User: What is the target, and where does the binder sit on it?

Target sequence: NKHKACTVPLLLFKCGGILSAPSGNFSSPNFPGLYPYNTHCSWLIVVAEGSSVLLTFHYFELEYHASCAYDYIKIYNGISEDEGNLLGTFCGDISPPQFTSSWNVMSIIFHSDRHVAYRGFTVGYRKAHRGFTASYQGVCRLWYCQPGD

Starting minibinder: EVEVVEEEELEDGWRRKTVVVRDPDGRELPVVVLLRRLPDAVEVRAEYRGRTFEARVRREGLYLDRLYDAIARLIRQVTGVEVDRRAVEDIV

Co-folded model of the target and the binder:
């Protein structure tokens, strides 16, 4: 009886984890099926020190809202969920752009509300050498080299 | 523009509707829209030329607005054609 009490497992459904391999992939829950309602997932990517994390979305399909108030992915440049590290908030079916972290850590948060579900997302990451594009910080940034970018 | 030209009830509660979507160039694109009404939700799927997209909309509050938005989105995803959410009301 109590096991069939129509309890929605929304508050109990949590996903994510710490990802420390040099590369990997992860997806919204149930992918390629429809993601569950009222879900919060947190992924923390930690690669080798001295490297950056390169993040690439392979598929992206969340409920749209003009300010992403319903369902969203938030991408953070670091281990902190501090809003100062926020790189962007994304929803709808236009994939987020590729991101490269400043350091060896990147965080990804997924949130869904209680109304509409779509297929969700799948995303890959890999370790990237920091030195390929930023070798000459001051000189190199004269073209794209803007402090505080 | 959207016109339902064929409807069929299938097993397991699915209804299949063949919908002609007219793009700005005047081409007519036959899209299959499938709807399944569940006690707490409506599942909707759109299929066109091997592409399939789907959504689930909870039957809560003013869910019809969300359902129309979902159908219009799925049609755009399978065809590339933007349709007005008001144009898809007849599909439901």
């Amino acid at each position: 009886n109590k096991h069939k009490a129509c309890t929605v497992p929304l508050l109990l459904f949590k996903c994510g984890g710490i990802l420390s391999a040099p590369s990997g992939n992860f997806s919204s829950p149930n992918f390629p099926g429809l993601y569950p309602y009222n879900t919060h997932c947190s992924w923390l990517i930690v690669v080798a020190e001295g490297s950056s994390v390169l993040l690439t979305f392979h598929y992206f399909e969340l409920e749209y809202h003009a300010s992403c108030a319903y369902d969203y992915i938030k991408i953070y440049n670091g281990i902190s969920e501090d809003e100062g590290n926020l790189l962007g908030t994304f929803c709808g079916d236009i994939s987020p752009p590729q991101f490269t972290s400043s350091w060896n850590v990147m965080s990804i948060i997924f949130h869904s509300d209680r109304h509409v579900a779509y297929r969700g997302f799948t995303v890959g990451y890999r370790k990237a050498h920091r030195g390929f594009t930023a070798s000459y910080q001051g000189v190199c940034r004269l073209w794209y080299c803007q402090p505080g970018d | 523009e959207v016109e339902v030209v064929e409807e069929e009830e299938l097993e397991d509660g699915w209804r299949r509707k063949t919908v002609v979507v007219r793009d700005p160039d005047g081409r007519e694109l036959p899209v299959v829209v499938l709807l399944r009404r569940l006690p707490d939700a409506v599942e909707v799927r759109a299929e066109y030329r091997g592409r399939t997209f789907e959504a689930r909309v909870r039957r809560e509050g003013l869910y019809l607005d969300r359902l129309y938005d979902a159908i219009a989105r799925l049609i755009r995803q399978v065809t590339g054609v933007e349709v007005d959410r008001r144009a898809v009301e007849d599909i439901v």

Advisor: The target is a CUB domain-containing protein from Euteleostomi. Its site is mostly loops, including the stretch from Asp113 to Arg119, with Leu34, Tyr37 and the acidic Glu61, Glu63 and Asp93. The 92-residue binder meets it mainly through its fifth strand and first helix. All structures here are computed, and each verdict rests on a predicted interface score rather than a measured affinity.

User: What happens on changing the binder's arginine 56 to serine and arginine 76 to histidine?

Advisor: The mutant underperforms in silico, so the parent sequence, the best design so far, stays. On the fifth strand, Ser56 still hydrogen-bonds to target Tyr37 and Ala117, but lacks arginine's packing against Leu34 and Tyr37 and its bond to the Tyr35 backbone. On the helix, His76 gives up the salt bridge to target Asp93. Either loss could matter, despite new contacts from binder Arg58 and Arg66.

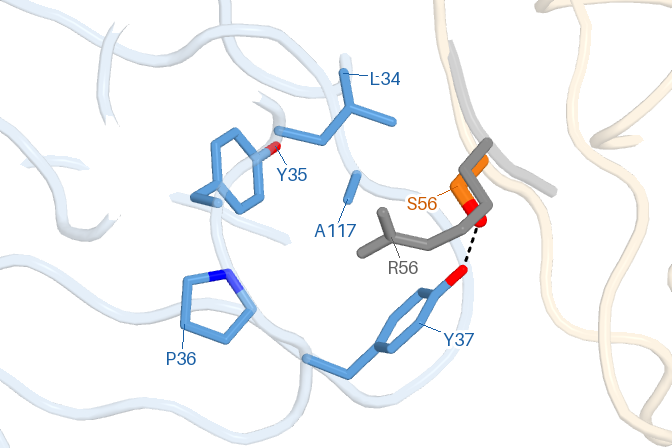
Arginine 56 to serine, with the old side chain gray, the new one orange, and target residues including Leu34, Tyr35, Tyr37 and Ala117 blue. These views use one predicted model apiece and draw its polar contacts as dashes; the discussion ignores those that don't recur across predictions.

User: And glutamate 60 to aspartate?

Advisor: It is about level by the score and is not adopted. This loop residue pairs with target Arg114 at either length, suggesting that both acids can reach. A backbone hydrogen bond from binder Thr52 to target Arg119 disappears at no evident cost.

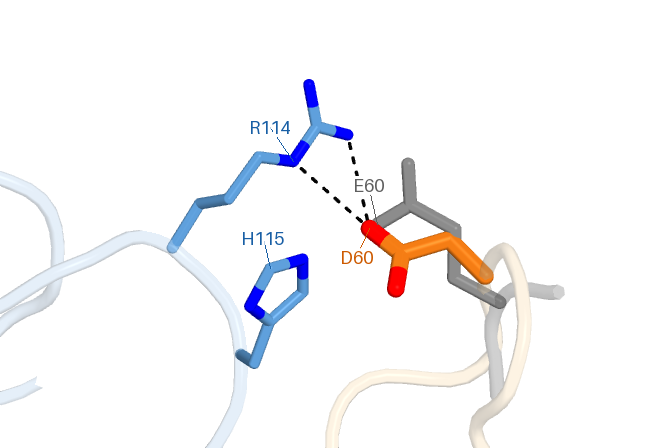
Glutamate 60 to aspartate, beside target Arg114 and His115.

User: What about valine 57 to proline with arginine 58 to proline?

Advisor: That is a large predicted loss, and both are discarded. In the parent sequence, Val57 rests on target Val116, while Arg58 lies against Tyr37 and pairs backbone to backbone with His115. The mutant cannot be placed reliably. Proline lacks an amide hydrogen and fits strands poorly, so the pair probably disrupts this binding edge.

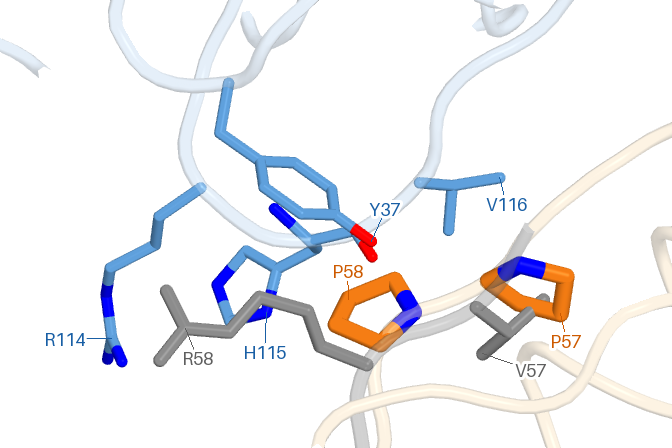
Valine 57 to proline and arginine 58 to proline, overlaid on the earlier pose near target Tyr37, His115 and Val116.

User: How does arginine 73 to phenylalanine fare?

Advisor: It is superior by the score and becomes the parent sequence. This helix position gives up a hydrogen bond to the target's Leu62 backbone, keeps its packing against Asp93 and Tyr118, and adds Glu61 and Gly92. An aromatic ring plausibly fills the surface beside Tyr118 better than a flexible, charged chain. Binder Arg66 also gains contacts with target Tyr70, Asp113 and His115, which may contribute.

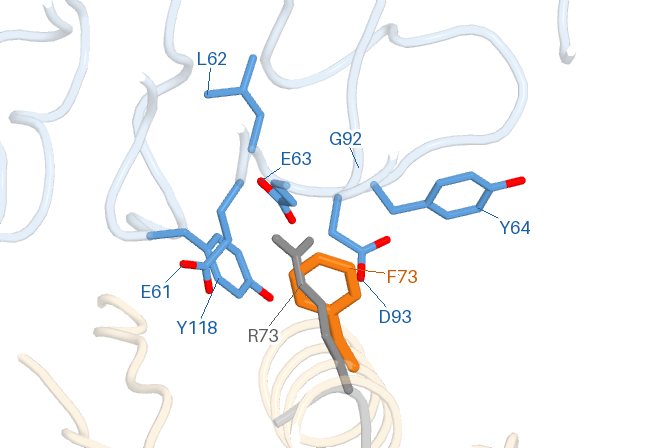
Arginine 73 to phenylalanine, among target Glu61, Leu62, Gly92, Asp93 and Tyr118.

User: What of arginine 66 to glutamine together with phenylalanine 73 to arginine?

Advisor: This mutant is far inferior by the score and is dropped. It has no dependable docked structure. In the parent sequence, helix residue Arg66 forms salt bridges with target Glu63 and Asp113 and lies against Tyr70, His115 and Val116. Because Arg73 simply restores the starting residue, which allows docking, losing Arg66 is the likely reason the pose fails.

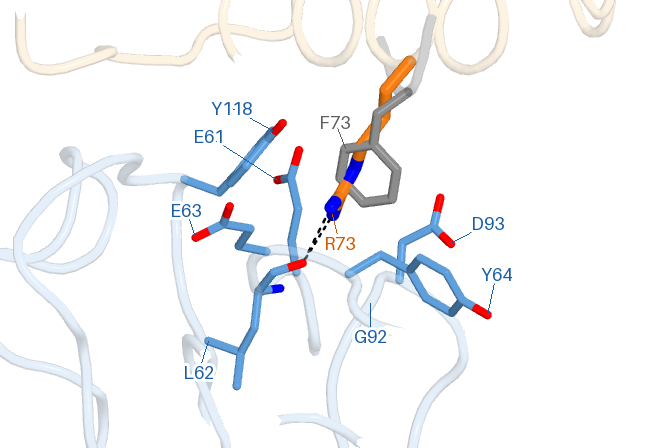
Phenylalanine 73 to arginine, with target Glu61, Gly92, Asp93 and Tyr118.

User: And leucine 74 to arginine?

Advisor: It underperforms badly in silico, so Leu74 stays. The leucine packs from the helix against target Tyr118, whereas the mutant yields no trustworthy complex. A long, charged side chain probably cannot be accommodated in this hydrophobic contact.

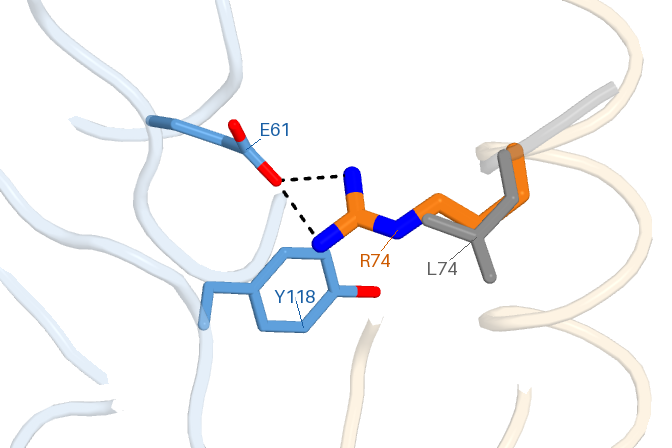
Leucine 74 to arginine, near target Glu61 and Tyr118.

User: What does glutamine 77 to arginine do?

Advisor: It brings a predicted gain and joins Phe73 in the parent sequence. On the helix, Gln77 touches target Glu61 and Asp93 and hydrogen-bonds to Glu61. Arg77 keeps the packing, forms salt bridges with both acids and adds a hydrogen bond to Tyr59. A positive charge appears to suit this acidic patch better than a neutral amide.

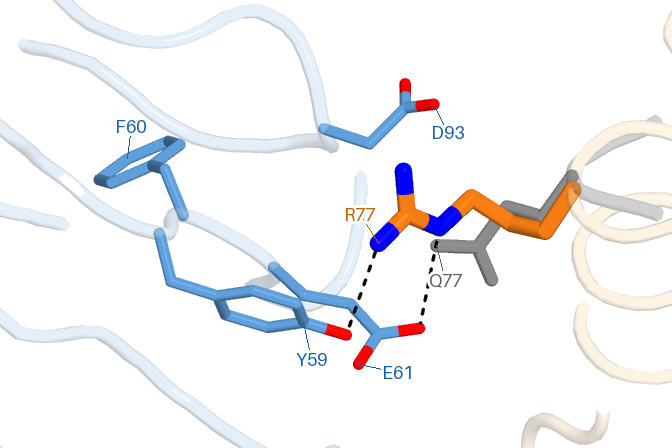
Glutamine 77 to arginine, with target Tyr59, Glu61 and Asp93.

User: How about glutamate 11 to proline?

Advisor: The prediction is essentially unchanged, and Glu11 is retained. Neither residue makes a lasting target contact from this spot on the first strand, which may explain why even proline is tolerated.

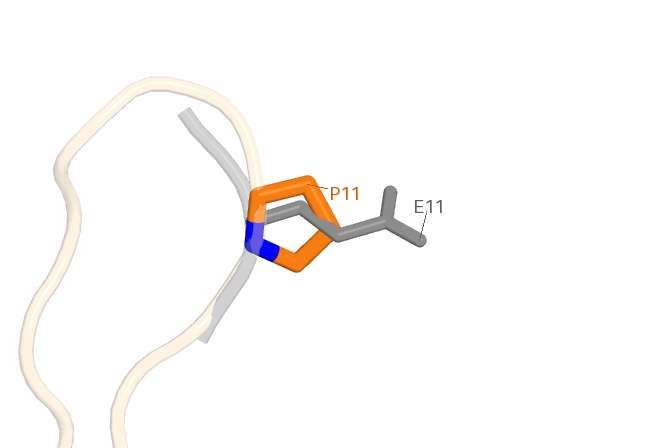
Glutamate 11 to proline, with no target residue close enough to draw.

User: And arginine 76 to glutamine?

Advisor: The result is a predicted loss, so Arg76 remains. Its salt bridge to target Asp93 gives way to a glancing contact, and neighboring binder Arg77 loses its hydrogen bond to target Tyr59. The acidic patch seems to favor a positive charge here too.

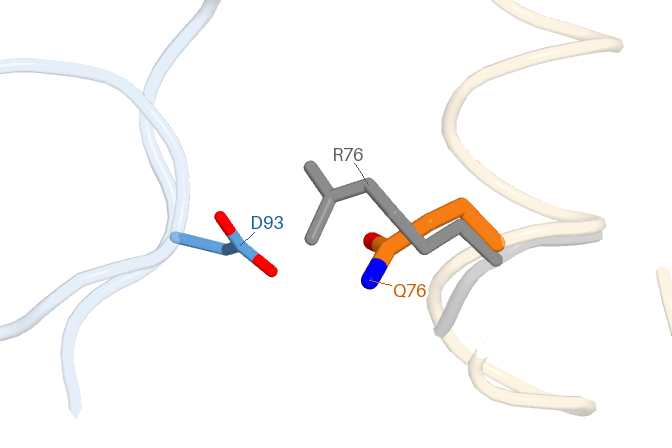
Arginine 76 to glutamine, beside target Asp93.

User: What comes of arginine 58 to leucine?

Advisor: It is inferior by the score and is not kept. Leu58 preserves the packing against target Tyr37 and His115 and the backbone pairing with His115, but loses the hydrogen bond to the Arg114 backbone. Arginine's polar tip apparently supplies something that hydrophobic bulk cannot.

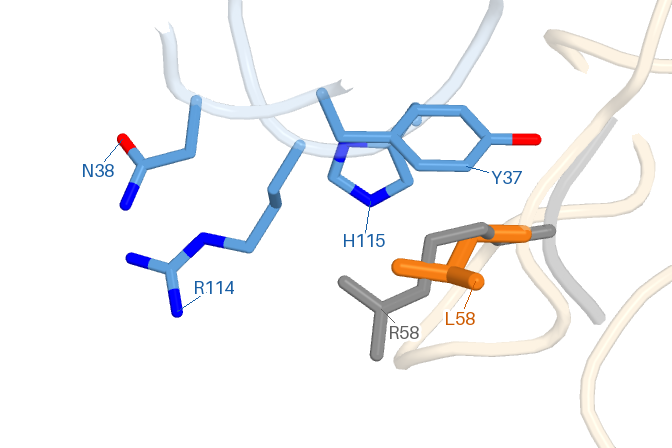
Arginine 58 to leucine, near target Tyr37, Arg114 and His115.

User: What about arginine 58 to valine plus arginine 66 to valine?

Advisor: The predicted loss is large, and the parent sequence stands. No reliable binding arrangement emerges. Short, nonpolar valines can reproduce neither Arg58's hydrogen bond to the target's Arg114 backbone nor Arg66's salt bridges to target Glu63 and Asp113. That is a plausible cause, though the share of each mutation is unknown.

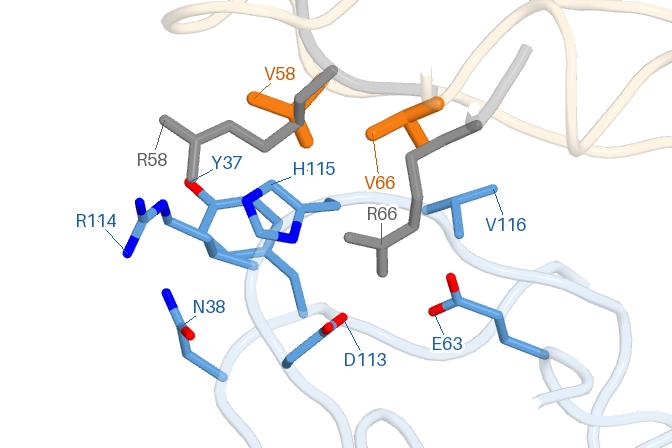
Arginine 58 to valine and arginine 66 to valine, with target Tyr37, Glu63, Asp113, Arg114 and His115.

User: And alanine 41 to glycine with alanine 70 to leucine?

Advisor: The pair underperforms in silico and is set aside. Position 41, on the fourth strand, has no stable target contact either way. On the helix, Ala70 grazes target Tyr118, and Leu70 only brushes Val116 and Tyr118. Binder Thr52, Phe53 and Glu54 gain contacts with target Arg119, while Arg58 stops packing against target His115. These mixed changes do not clearly explain the result.

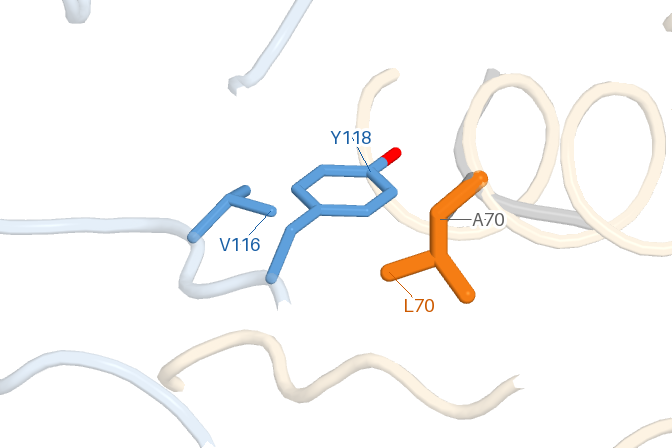
Alanine 70 to leucine, beside target Val116 and Tyr118.

User: How do arginine 58 to glutamine and arginine 76 to serine fare together?

Advisor: They are inferior by the score, so both arginines stay. Gln58 keeps the packing and backbone pairing, but trades the hydrogen bond to target Arg114 for one to Tyr37. Ser76 no longer holds target Asp93. Both positions suffer when mutated alone to other residues, so either could be responsible.

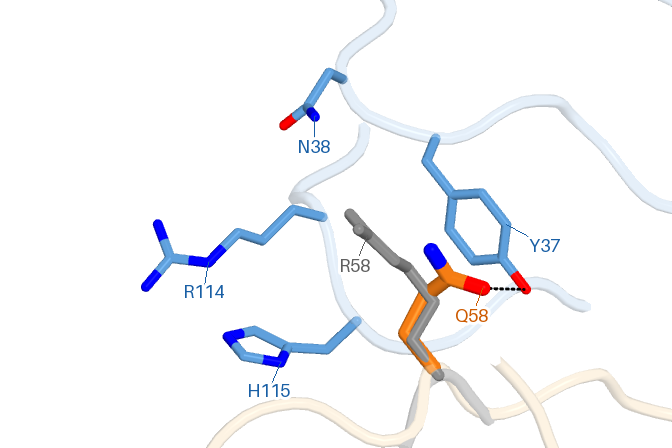
Arginine 58 to glutamine, near target Tyr37, Arg114 and His115.

User: What about glutamate 1 to glutamine with aspartate 69 to asparagine?

Advisor: This mutant outperforms the parent sequence in silico and replaces it. Neither position 1, on the first strand, nor position 69, on the helix, touches the target consistently before or after, so contacts offer no explanation. Removing negative charge might ease the approach to an acidic site, but that is conjecture, and neither mutation can be credited alone.

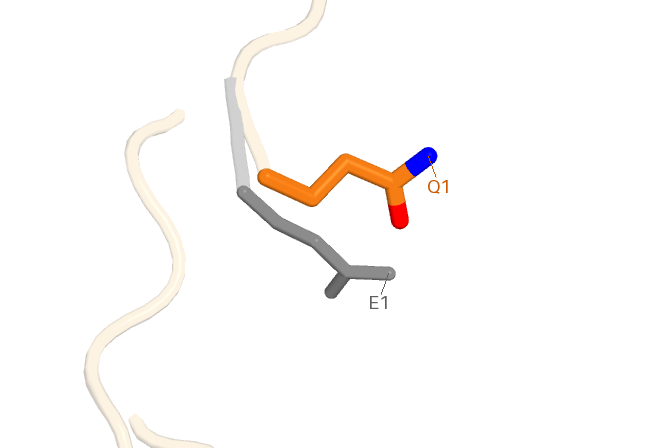
Glutamate 1 to glutamine, with no target residue near enough to show.

User: And alanine 55 to methionine with arginine 66 to tyrosine?

Advisor: It is far inferior by the score, and neither mutation is carried forward. The mutant's position on the target is uncertain. Methionine may crowd the place where strand residue Ala55 meets target Tyr118, and tyrosine cannot replace Arg66's salt bridges to target Glu63 and Asp113. The effects cannot be separated here.

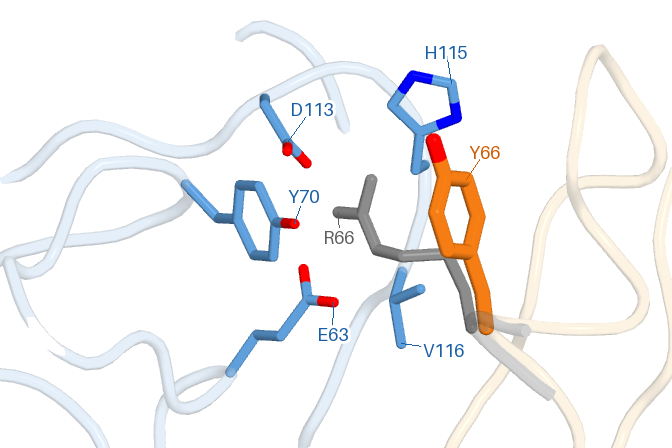
Arginine 66 to tyrosine, overlaid on the earlier pose with target Glu63, Tyr70, Asp113, His115 and Val116.

User: Which design is best overall, and what does this target want from a binder?

Advisor: The best combines glutamate 1 to glutamine, aspartate 69 to asparagine, arginine 73 to phenylalanine and glutamine 77 to arginine. It is far superior to the start by the score, and its interface is predicted with confidence.

Final sequence: QVEVVEEEELEDGWRRKTVVVRDPDGRELPVVVLLRRLPDAVEVRAEYRGRTFEARVRREGLYLDRLYNAIAFLIRRVTGVEVDRRAVEDIV

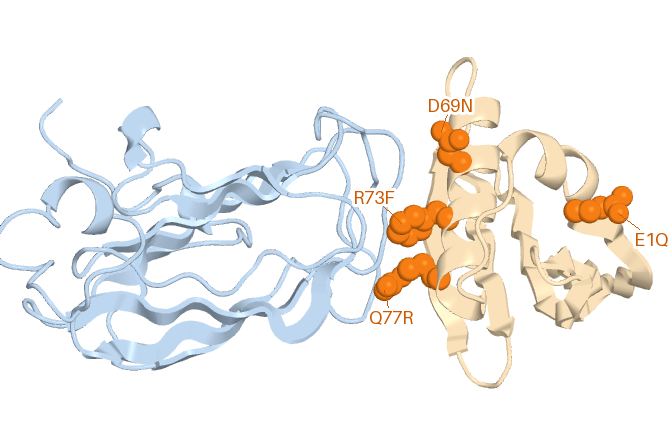
The final complex, with the target pale blue, the binder pale orange and side chains that differ from the start as orange spheres.

The predictions favor a strand whose backbone pairs with target His115 and Ala117, with binder Arg56 and Arg58 lying against target Tyr37 and Arg58 also bonding to the Arg114 backbone. Nonpolar binder residues Ala55, Val57 and Leu74 cover target Val116 and Tyr118, joined by an aromatic ring at position 73. Either acid serves at position 60, opposite target Arg114.

On the helix, they favor arginines facing the target's acids: Arg66 toward Glu63 and Asp113, Arg76 toward Asp93, and Arg77 toward Glu61 and Asp93. Less negative charge elsewhere on the binder may also help.

They disfavor replacing Arg58, Arg66 or Arg76, and putting arginine at position 74. Prolines in the binding strand, serine at 56 and larger residues at 55 or 70 also look risky, although that evidence comes only from paired mutations.